The target is a Band 7 domain-containing protein from Paenibacillus, possibly a single domain of it.

Target sequence: MFKKITIQADQRGLLFHKGSYVKKLAPGTYHFVPWSQTTVVVLNIAKPFAVEGKDLQLFLQDEELMRELDVVRVQDHEYVLHYEDGQFVQLLKPGVYAYWNMLKQHTFLHADIRQPELPAEIDRSIVPKLAVHLQSCEIASYETGFLFYDHVLQPAEYRQADGRESDAVPPEGAGVP

Starting binder sequence: MDLLIIYELNGNYYLMMIDENGKTYIIKSSKKKMKKLFKKLKKAIKKGATPEEIEKIIKEVLK

Predicted starting complex, target first:
Amino acid sequence: MFKKITIQADQRGLLFHKGSYVKKLAPGTYHFVPWSQTTVVVLNIAKPFAVEGKDLQLFLQDEELMRELDVVRVQDHEYVLHYEDGQFVQLLKPGVYAYWNMLKQHTFLHADIRQPELPAEIDRSIVPKLAVHLQSCEIASYETGFLFYDHVLQPAEYRQADGRESDAVPPEGAGVP
Amino acid sequence: MDLLIIYELNGNYYLMMIDENGKTYIIKSSKKKMKKLFKKLKKAIKKGATPEEIEKIIKEVLK
């Protein structure tokens, strides 16, 4: 007897055969033979793209899937402001993230954690939201890791840009501004 | 043949097969042929048809 799976309009399926990823399944009704060794992971396109226990890299070769995703990579020394339809939603810490692109327009503003000032592109109206997030952010256990944090919220302890020697701030991290 | 999937997308009808080497085949066909195929395969699977017998049915209906 065939096995039936229905994928709704607000969903996508990820087809696995014998534990290996095969392809994305668009909305529709699918009938599988009973002896198949398959799993279908059903995802809602209103939520971030994520598969429990699976690295995003497993899916990169599926061009049809990748056309429906916005993928953002956040480097170790950055944070990313994530906007949906022009509205700020969250800060993204280092990692790799993917978002379905069919319901909302996702935009990403990359900022260097090591910079004492916020990027100029940021609307001042969201600064209070950012200040709360940045104040709670901890990068390292010593002064260099939270100087940016204090600079946004307090009159600043200021970090030397050239990074070699300073009297009142930690010397560099060489690449640290 | 390790996997067989029959489905409809946007009014179009498809058969997807995966062989034992993991190679995927997708065949588009008419609604009439695919409904006929589905009925024949369903009957054959209930009777314990082998994968080879299933492939023969597919070839006959979709030729």
């Amino acid at each position: 007897m065939f096995k039936k799976i229905t994928i709704q309009a607000d969903q996508r399926g990820l087809l696995f055969h014998k534990g290996s990823y095969v392809k994305k399944l668009a909305p529709g009704t699918y009938h599988f033979v009973p002896w198949s060794q398959t799993t279908v992971v059903v995802l809602n396109i209103a939520k971030p793209f994520a598969v429990e226990g699976k690295d995003l890299q497993l899916f990169l070769q599926d061009e049809e899937l990748m056309r429906e995703l916005d993928v953002v990579r956040v480097q170790d020394h950055e944070y990313v402001l994530h906007y949906e339809d022009g509205q700020f939603v969250q800060l993204l810490k280092p990692g790799v993230y993917a978002y379905w692109n069919m319901l909302k327009q996702h935009t990403f503003l990359h900022a260097d954690i090591r910079q004492p000032e916020l990027p100029a592109e940021i609307d001042r109206s969201i600064v209070p939201k950012l200040a709360v997030h940045l104040q709670s952010c901890e990068i390292a256990s010593y002064e260099t890791g939270f100087l940016f944090y204090d600079h946004v919220l307090q009159p600043a302890e200021y970090r030397q840009a050239d990074g070699r020697e300073s009297d009142a701030v930690p010397p560099e991290g060489a690449g640290v501004p | 043949m390790d996997l067989l999937i029959i489905y409809e997308l946007n009014g179009n009808y498809y058969l997807m097969m995966i062989d034992e080497n993991g190679k995927t085949y997708i065949i588009k066909s008419s609604k009439k042929k695919m409904k006929k195929l589905f009925k024949k395969l369903k009957k054959a699977i209930k009777k314990g048809a082998t994968p080879e017998e299933i492939e023969k049915i597919i070839k006959e209906v979709l030729k």

All structures and binding effects described here are computed predictions, not measurements.

The first candidate has isoleucine in place of Thr24, in the binder's third strand. Predicted binding is enhanced, and it becomes the current lead. Threonine only grazes the target's Val22, whereas isoleucine packs against it. Trading a hydroxyl for more hydrocarbon probably suits this nonpolar neighbour.

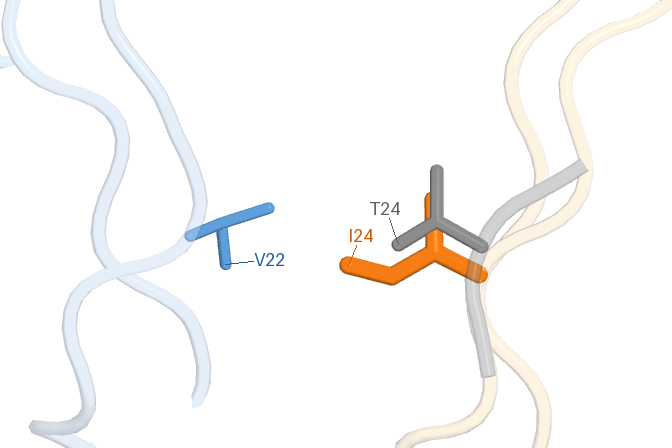
Isoleucine (orange) in place of Thr24 (gray), with the target's Val22 (blue). Dashes in these pictures mark polar contacts in a single prediction; only those that persist from model to model count as bonds in the text.

The candidate with valine in place of Ile18, in the binder's second strand, underperforms the current lead in predicted binding. Isoleucine rests against the target's His17 and Val22, while valine keeps only a faint contact with His17. The shorter side chain seems to lack the necessary reach, and Ile18 stays.

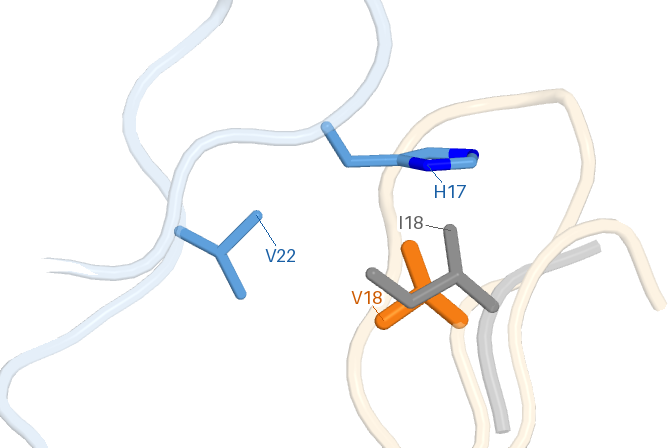
Valine in place of Ile18, with the target's His17 and Val22.

For lysine in place of Glu20, in a binder loop, the prediction is essentially unaltered binding. Neither side chain makes a lasting contact with the target, which may be why reversing the charge matters so little. Glu20 is kept.

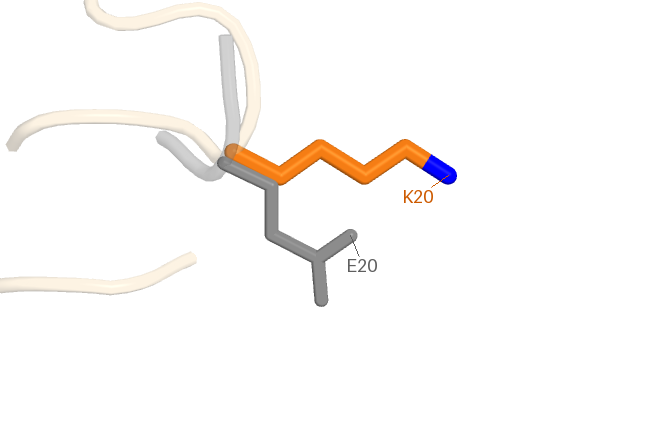
Lysine in place of Glu20, with no target residue near enough to show.

It would seem that phenylalanine in place of Leu4, in the binder's first strand, leaves predicted affinity lower. Both residues pack on the target's Val33 and share a backbone hydrogen bond with it. The ring, however, lies against the target's Trp35 instead of Phe2, and binder Ile18 loses its packing on the target's His17. The extra bulk may shift how the binder sits, and Leu4 stays.

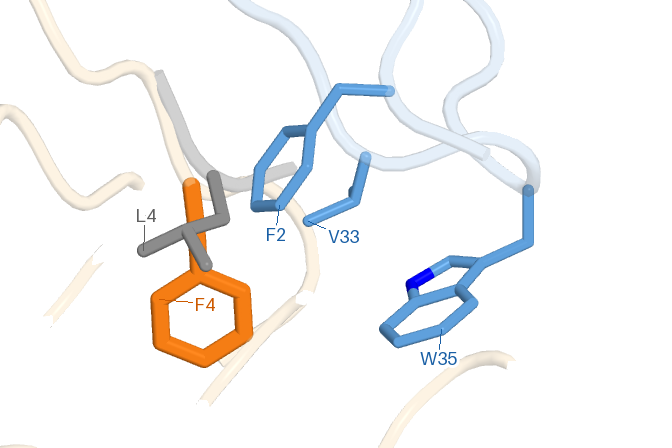
Phenylalanine in place of Leu4, with the target's Phe2, Val33 and Trp35.

The next candidate has glutamine in place of Leu9, in the binder's first strand, and its predicted binding is on par with that of the current lead. Packing on the target's Ala26 gives way to a hydrogen bond with its Tyr30, while binder Ile18 slips off the target's His17. The gain and losses may cancel, and the replacement is not kept.

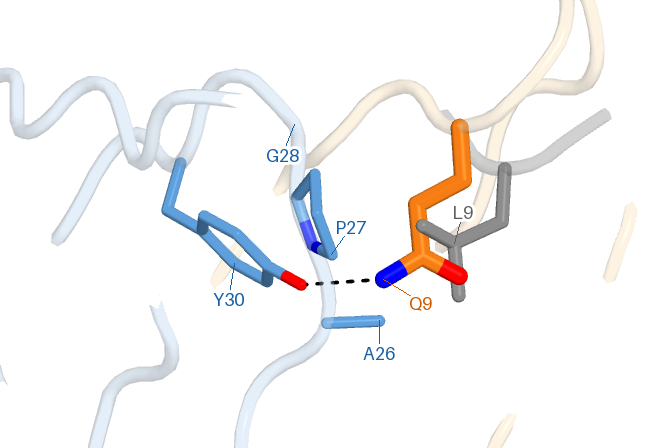
Glutamine in place of Leu9, with the target's Ala26, Pro27, Gly28 and Tyr30.

Here valine in place of Leu9 is examined. Predicted binding is greatly enhanced, and this candidate becomes the current lead. Leucine packs on the target's Ala26, whereas valine merely brushes Ala26, Pro27, Gly28 and Tyr30, so the contacts do not explain the gain. Valine is shorter than leucine or glutamine and branches next to the backbone, a shape that favors strands. It may therefore steady the binder's strand or let it settle more easily beside the target's loop.

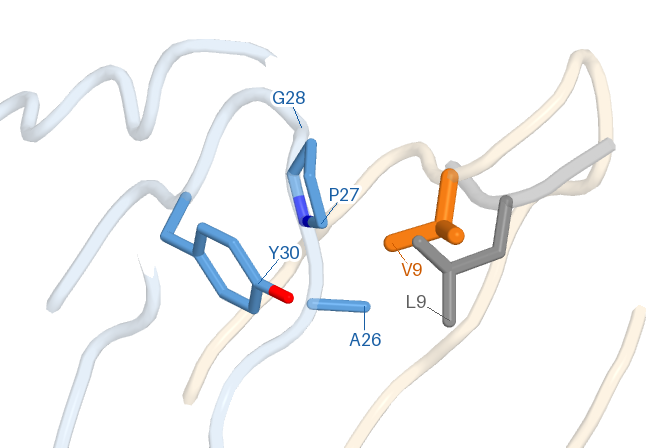
Valine in place of Leu9, with the target's Ala26, Pro27, Gly28 and Tyr30.

The candidate with valine in place of Ile6, in the binder's first strand, parallels the current lead in predicted binding. Either residue forms a backbone hydrogen bond with the target's His31, and shortening the side chain presumably leaves that pairing undisturbed. Ile6 is retained.

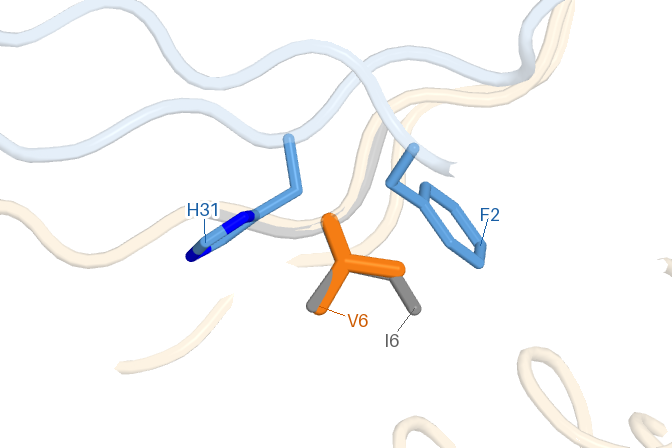
Valine in place of Ile6, with the target's Phe2 and His31.

For serine in place of Asp2, at the start of the binder's first strand, the model gives about the same binding. A salt bridge to the target's Lys18 is exchanged for a hydrogen bond to its His17. One polar contact appears to stand in for the other, and Asp2 stays.

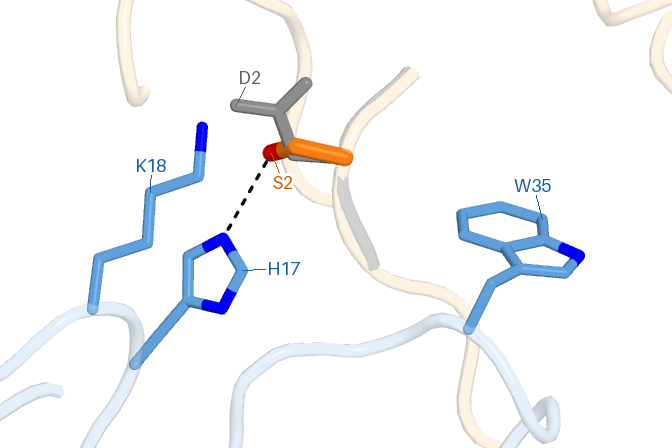
Serine in place of Asp2, with the target's His17, Lys18 and Trp35.

Valine in place of Ile45, in the binder's first helix, seems to leave predicted affinity where it was. The smaller residue still packs against the target's Phe2, Pro34 and Trp35, so this nonpolar patch apparently accepts either size. The current lead keeps Ile45.

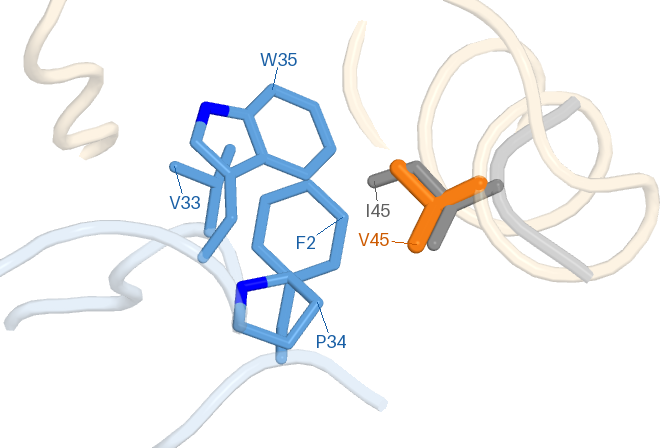
Valine in place of Ile45, with the target's Phe2, Val33, Pro34 and Trp35.

With lysine in place of Met16, in the binder's second strand, predicted binding is much weaker than that of the current lead. Methionine lies against the target's Leu15 and Lys23. Lysine gives up this packing and brings a positive charge close to that of Lys23, and binder Ile24 also loses its contact with the target's Val22. Repulsion and lost packing probably both contribute, and Met16 stays.

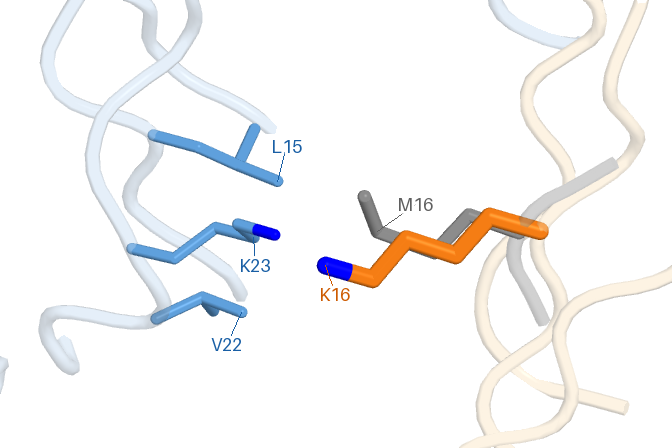
Lysine in place of Met16, with the target's Leu15, Val22 and Lys23.

Here the replacement is aspartate in place of Leu3, in the binder's first strand. It enhances predicted binding and joins the current lead. Leucine packs on the target's His17, Ser36 and Thr38. Aspartate still rests against Ser36 and Thr38, and adds hydrogen bonds to His17, Ser36 and the backbone of Gln37. A carboxylate seems to suit these polar groups well enough to outweigh the packing lost elsewhere, between binder Ile5 and target Leu15 and between binder Ile18 and target Val22.

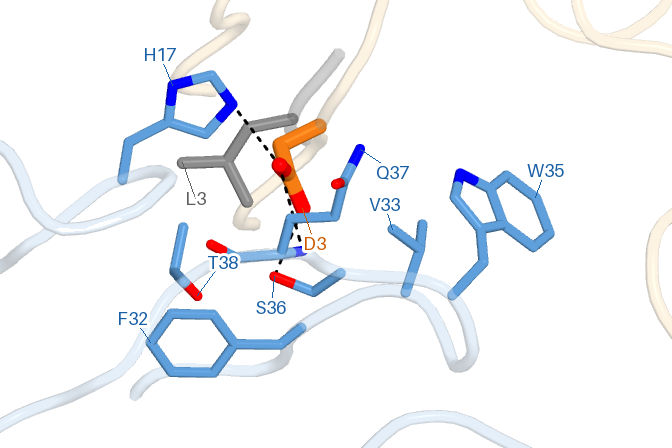
Aspartate in place of Leu3, with target residues including His17, Ser36, Gln37 and Thr38.

The candidate with isoleucine in place of Leu41, in the binder's first helix, matches the current lead in predicted binding. Both isomers pack on the target's Phe2, which suggests that the position of the branch matters little here. Leu41 is kept.

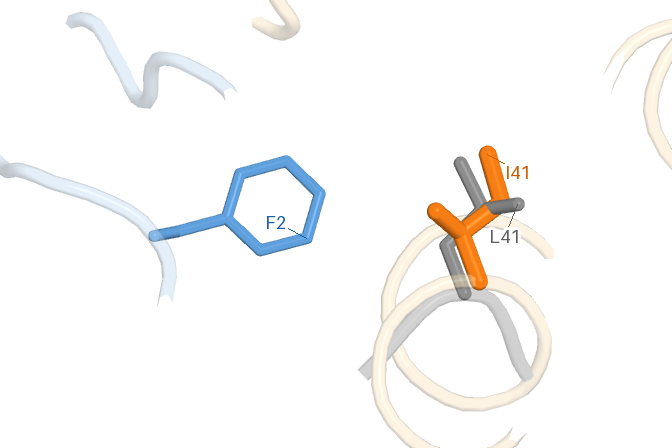
Isoleucine in place of Leu41, with the target's Phe2.

For tryptophan in place of Ile24, the prediction is little change in binding. The large ring keeps the contact with the target's Val22 and extends to Lys23, while binder Ile5 and Val9 gain packing on the target's Leu15 and Ala26, respectively. These additions bring no clear benefit, perhaps because covering Val22 is what counts at this position. Ile24 stays.

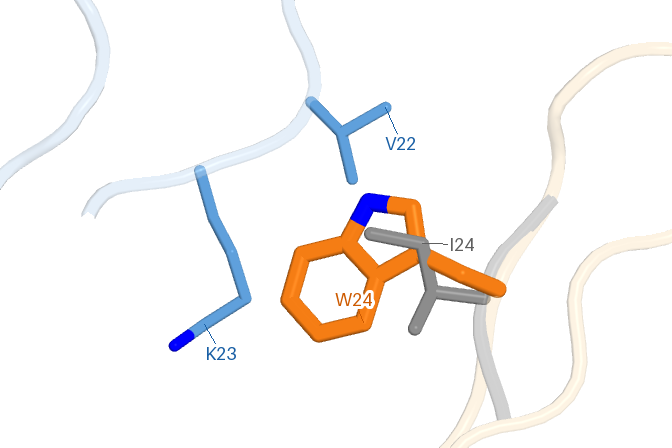
Tryptophan in place of Ile24, with the target's Val22 and Lys23.

It would seem that glutamate in place of Asp19, in the binder's second strand, leaves predicted affinity about where it was. Either acid makes only a glancing contact with the target's His17. Binder Asp2 gains a hydrogen bond to that histidine without evident benefit, and Asp19 is retained.

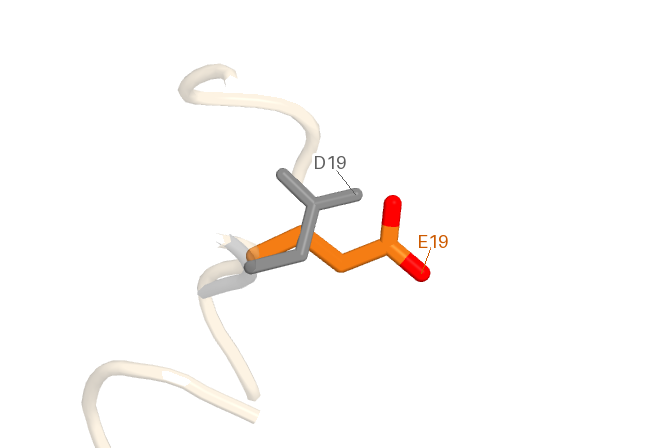
Glutamate in place of Asp19, with no target residue near enough to show.

The candidate assessed next has tyrosine in place of Glu20, and its predicted binding is level with that of the current lead. Both residues just skim the target's Lys18, and binder Asp2 again picks up a hydrogen bond to the target's His17. As with lysine, this loop position seems too peripheral to matter much, so Glu20 stays.

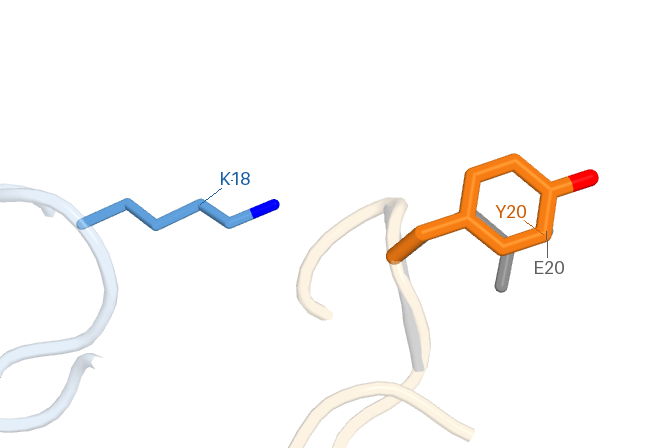
Tyrosine in place of Glu20, with the target's Lys18.

Here aspartate in place of Lys42, in the binder's first helix, is examined. Predicted binding is largely unaffected. Both side chains lie against the target's Phe2, a contact that apparently does not depend on the sign of the charge. Lys42 is kept.

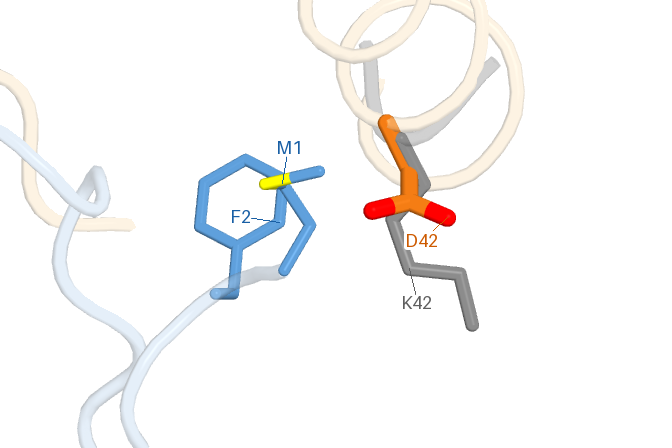
Aspartate in place of Lys42, with the target's Met1 and Phe2.

The candidate with leucine in place of Phe38, also in the binder's first helix, parallels the current lead in predicted binding. Leucine preserves the packing on the target's Phe2 and His31, so an aromatic ring seems optional. Elsewhere, binder Ile5 gains contact with the target's Leu15, while binder Met16 and Leu41 lose theirs with the target's Lys23 and Phe2, respectively. Phe38 stays.

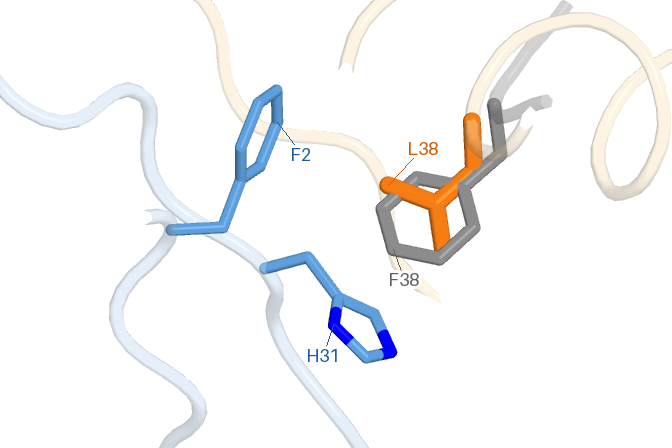
Leucine in place of Phe38, with the target's Phe2 and His31.

For phenylalanine in place of Tyr7, in the binder's first strand, the model gives essentially unaltered binding. Either ring packs on the target's Tyr30, suggesting that the binder's hydroxyl adds little. Tyr7 is retained.

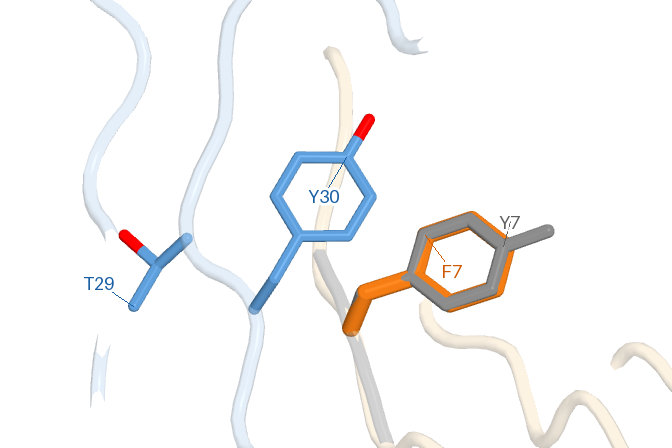
Phenylalanine in place of Tyr7, with the target's Thr29 and Tyr30.

The best design overall carries isoleucine in place of Thr24, valine in place of Leu9 and aspartate in place of Leu3. Its predicted binding is far better than that of the starting design, and its interface is modelled with confidence.

Final binder sequence: MDDLIIYEVNGNYYLMMIDENGKIYIIKSSKKKMKKLFKKLKKAIKKGATPEEIEKIIKEVLK

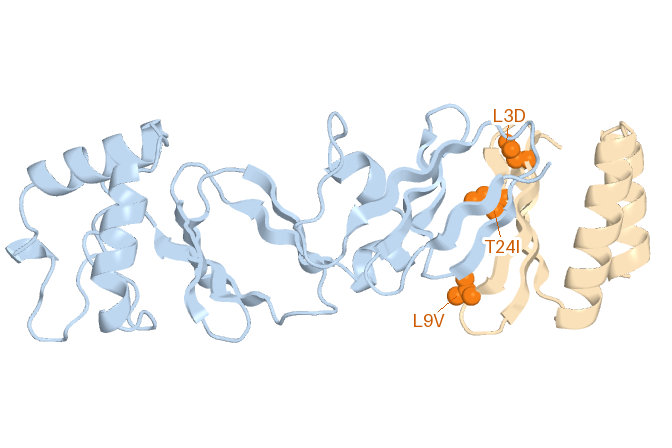
The final complex, with the target in pale blue, the binder in pale orange and the side chains that differ from the start as orange spheres.

The predictions favor a binder whose first strand pairs with the target, with the backbones of binder Leu4, Ile6 and Glu8 hydrogen bonding to the target's Val33, His31 and Thr29, respectively. Along that strand, binder Ile5 packs on the target's Tyr30 and Phe32, and a ring at position 7 meets Tyr30. Polar residues suit the start of the strand, especially aspartate at position 3, facing the target's His17, Ser36 and Gln37. At position 9, compact valine is strongly preferred to leucine or glutamine.

On the binder's other strands, the predictions favor nonpolar side chains with enough reach: methionine at 16 against the target's Leu15 and Lys23, isoleucine at 18 against His17, and isoleucine or tryptophan at 24 against Val22. Binder helix positions 38, 41, 42, 45 and 54 cover the target's patch around Phe2, Pro34 and Trp35, and those tested tolerate the replacements tried, as do the peripheral positions 19 and 20. The predictions argue against a bulky ring at binder position 4, a shortened side chain at 18 and, above all, a positive charge at 16 beside the target's Lys23.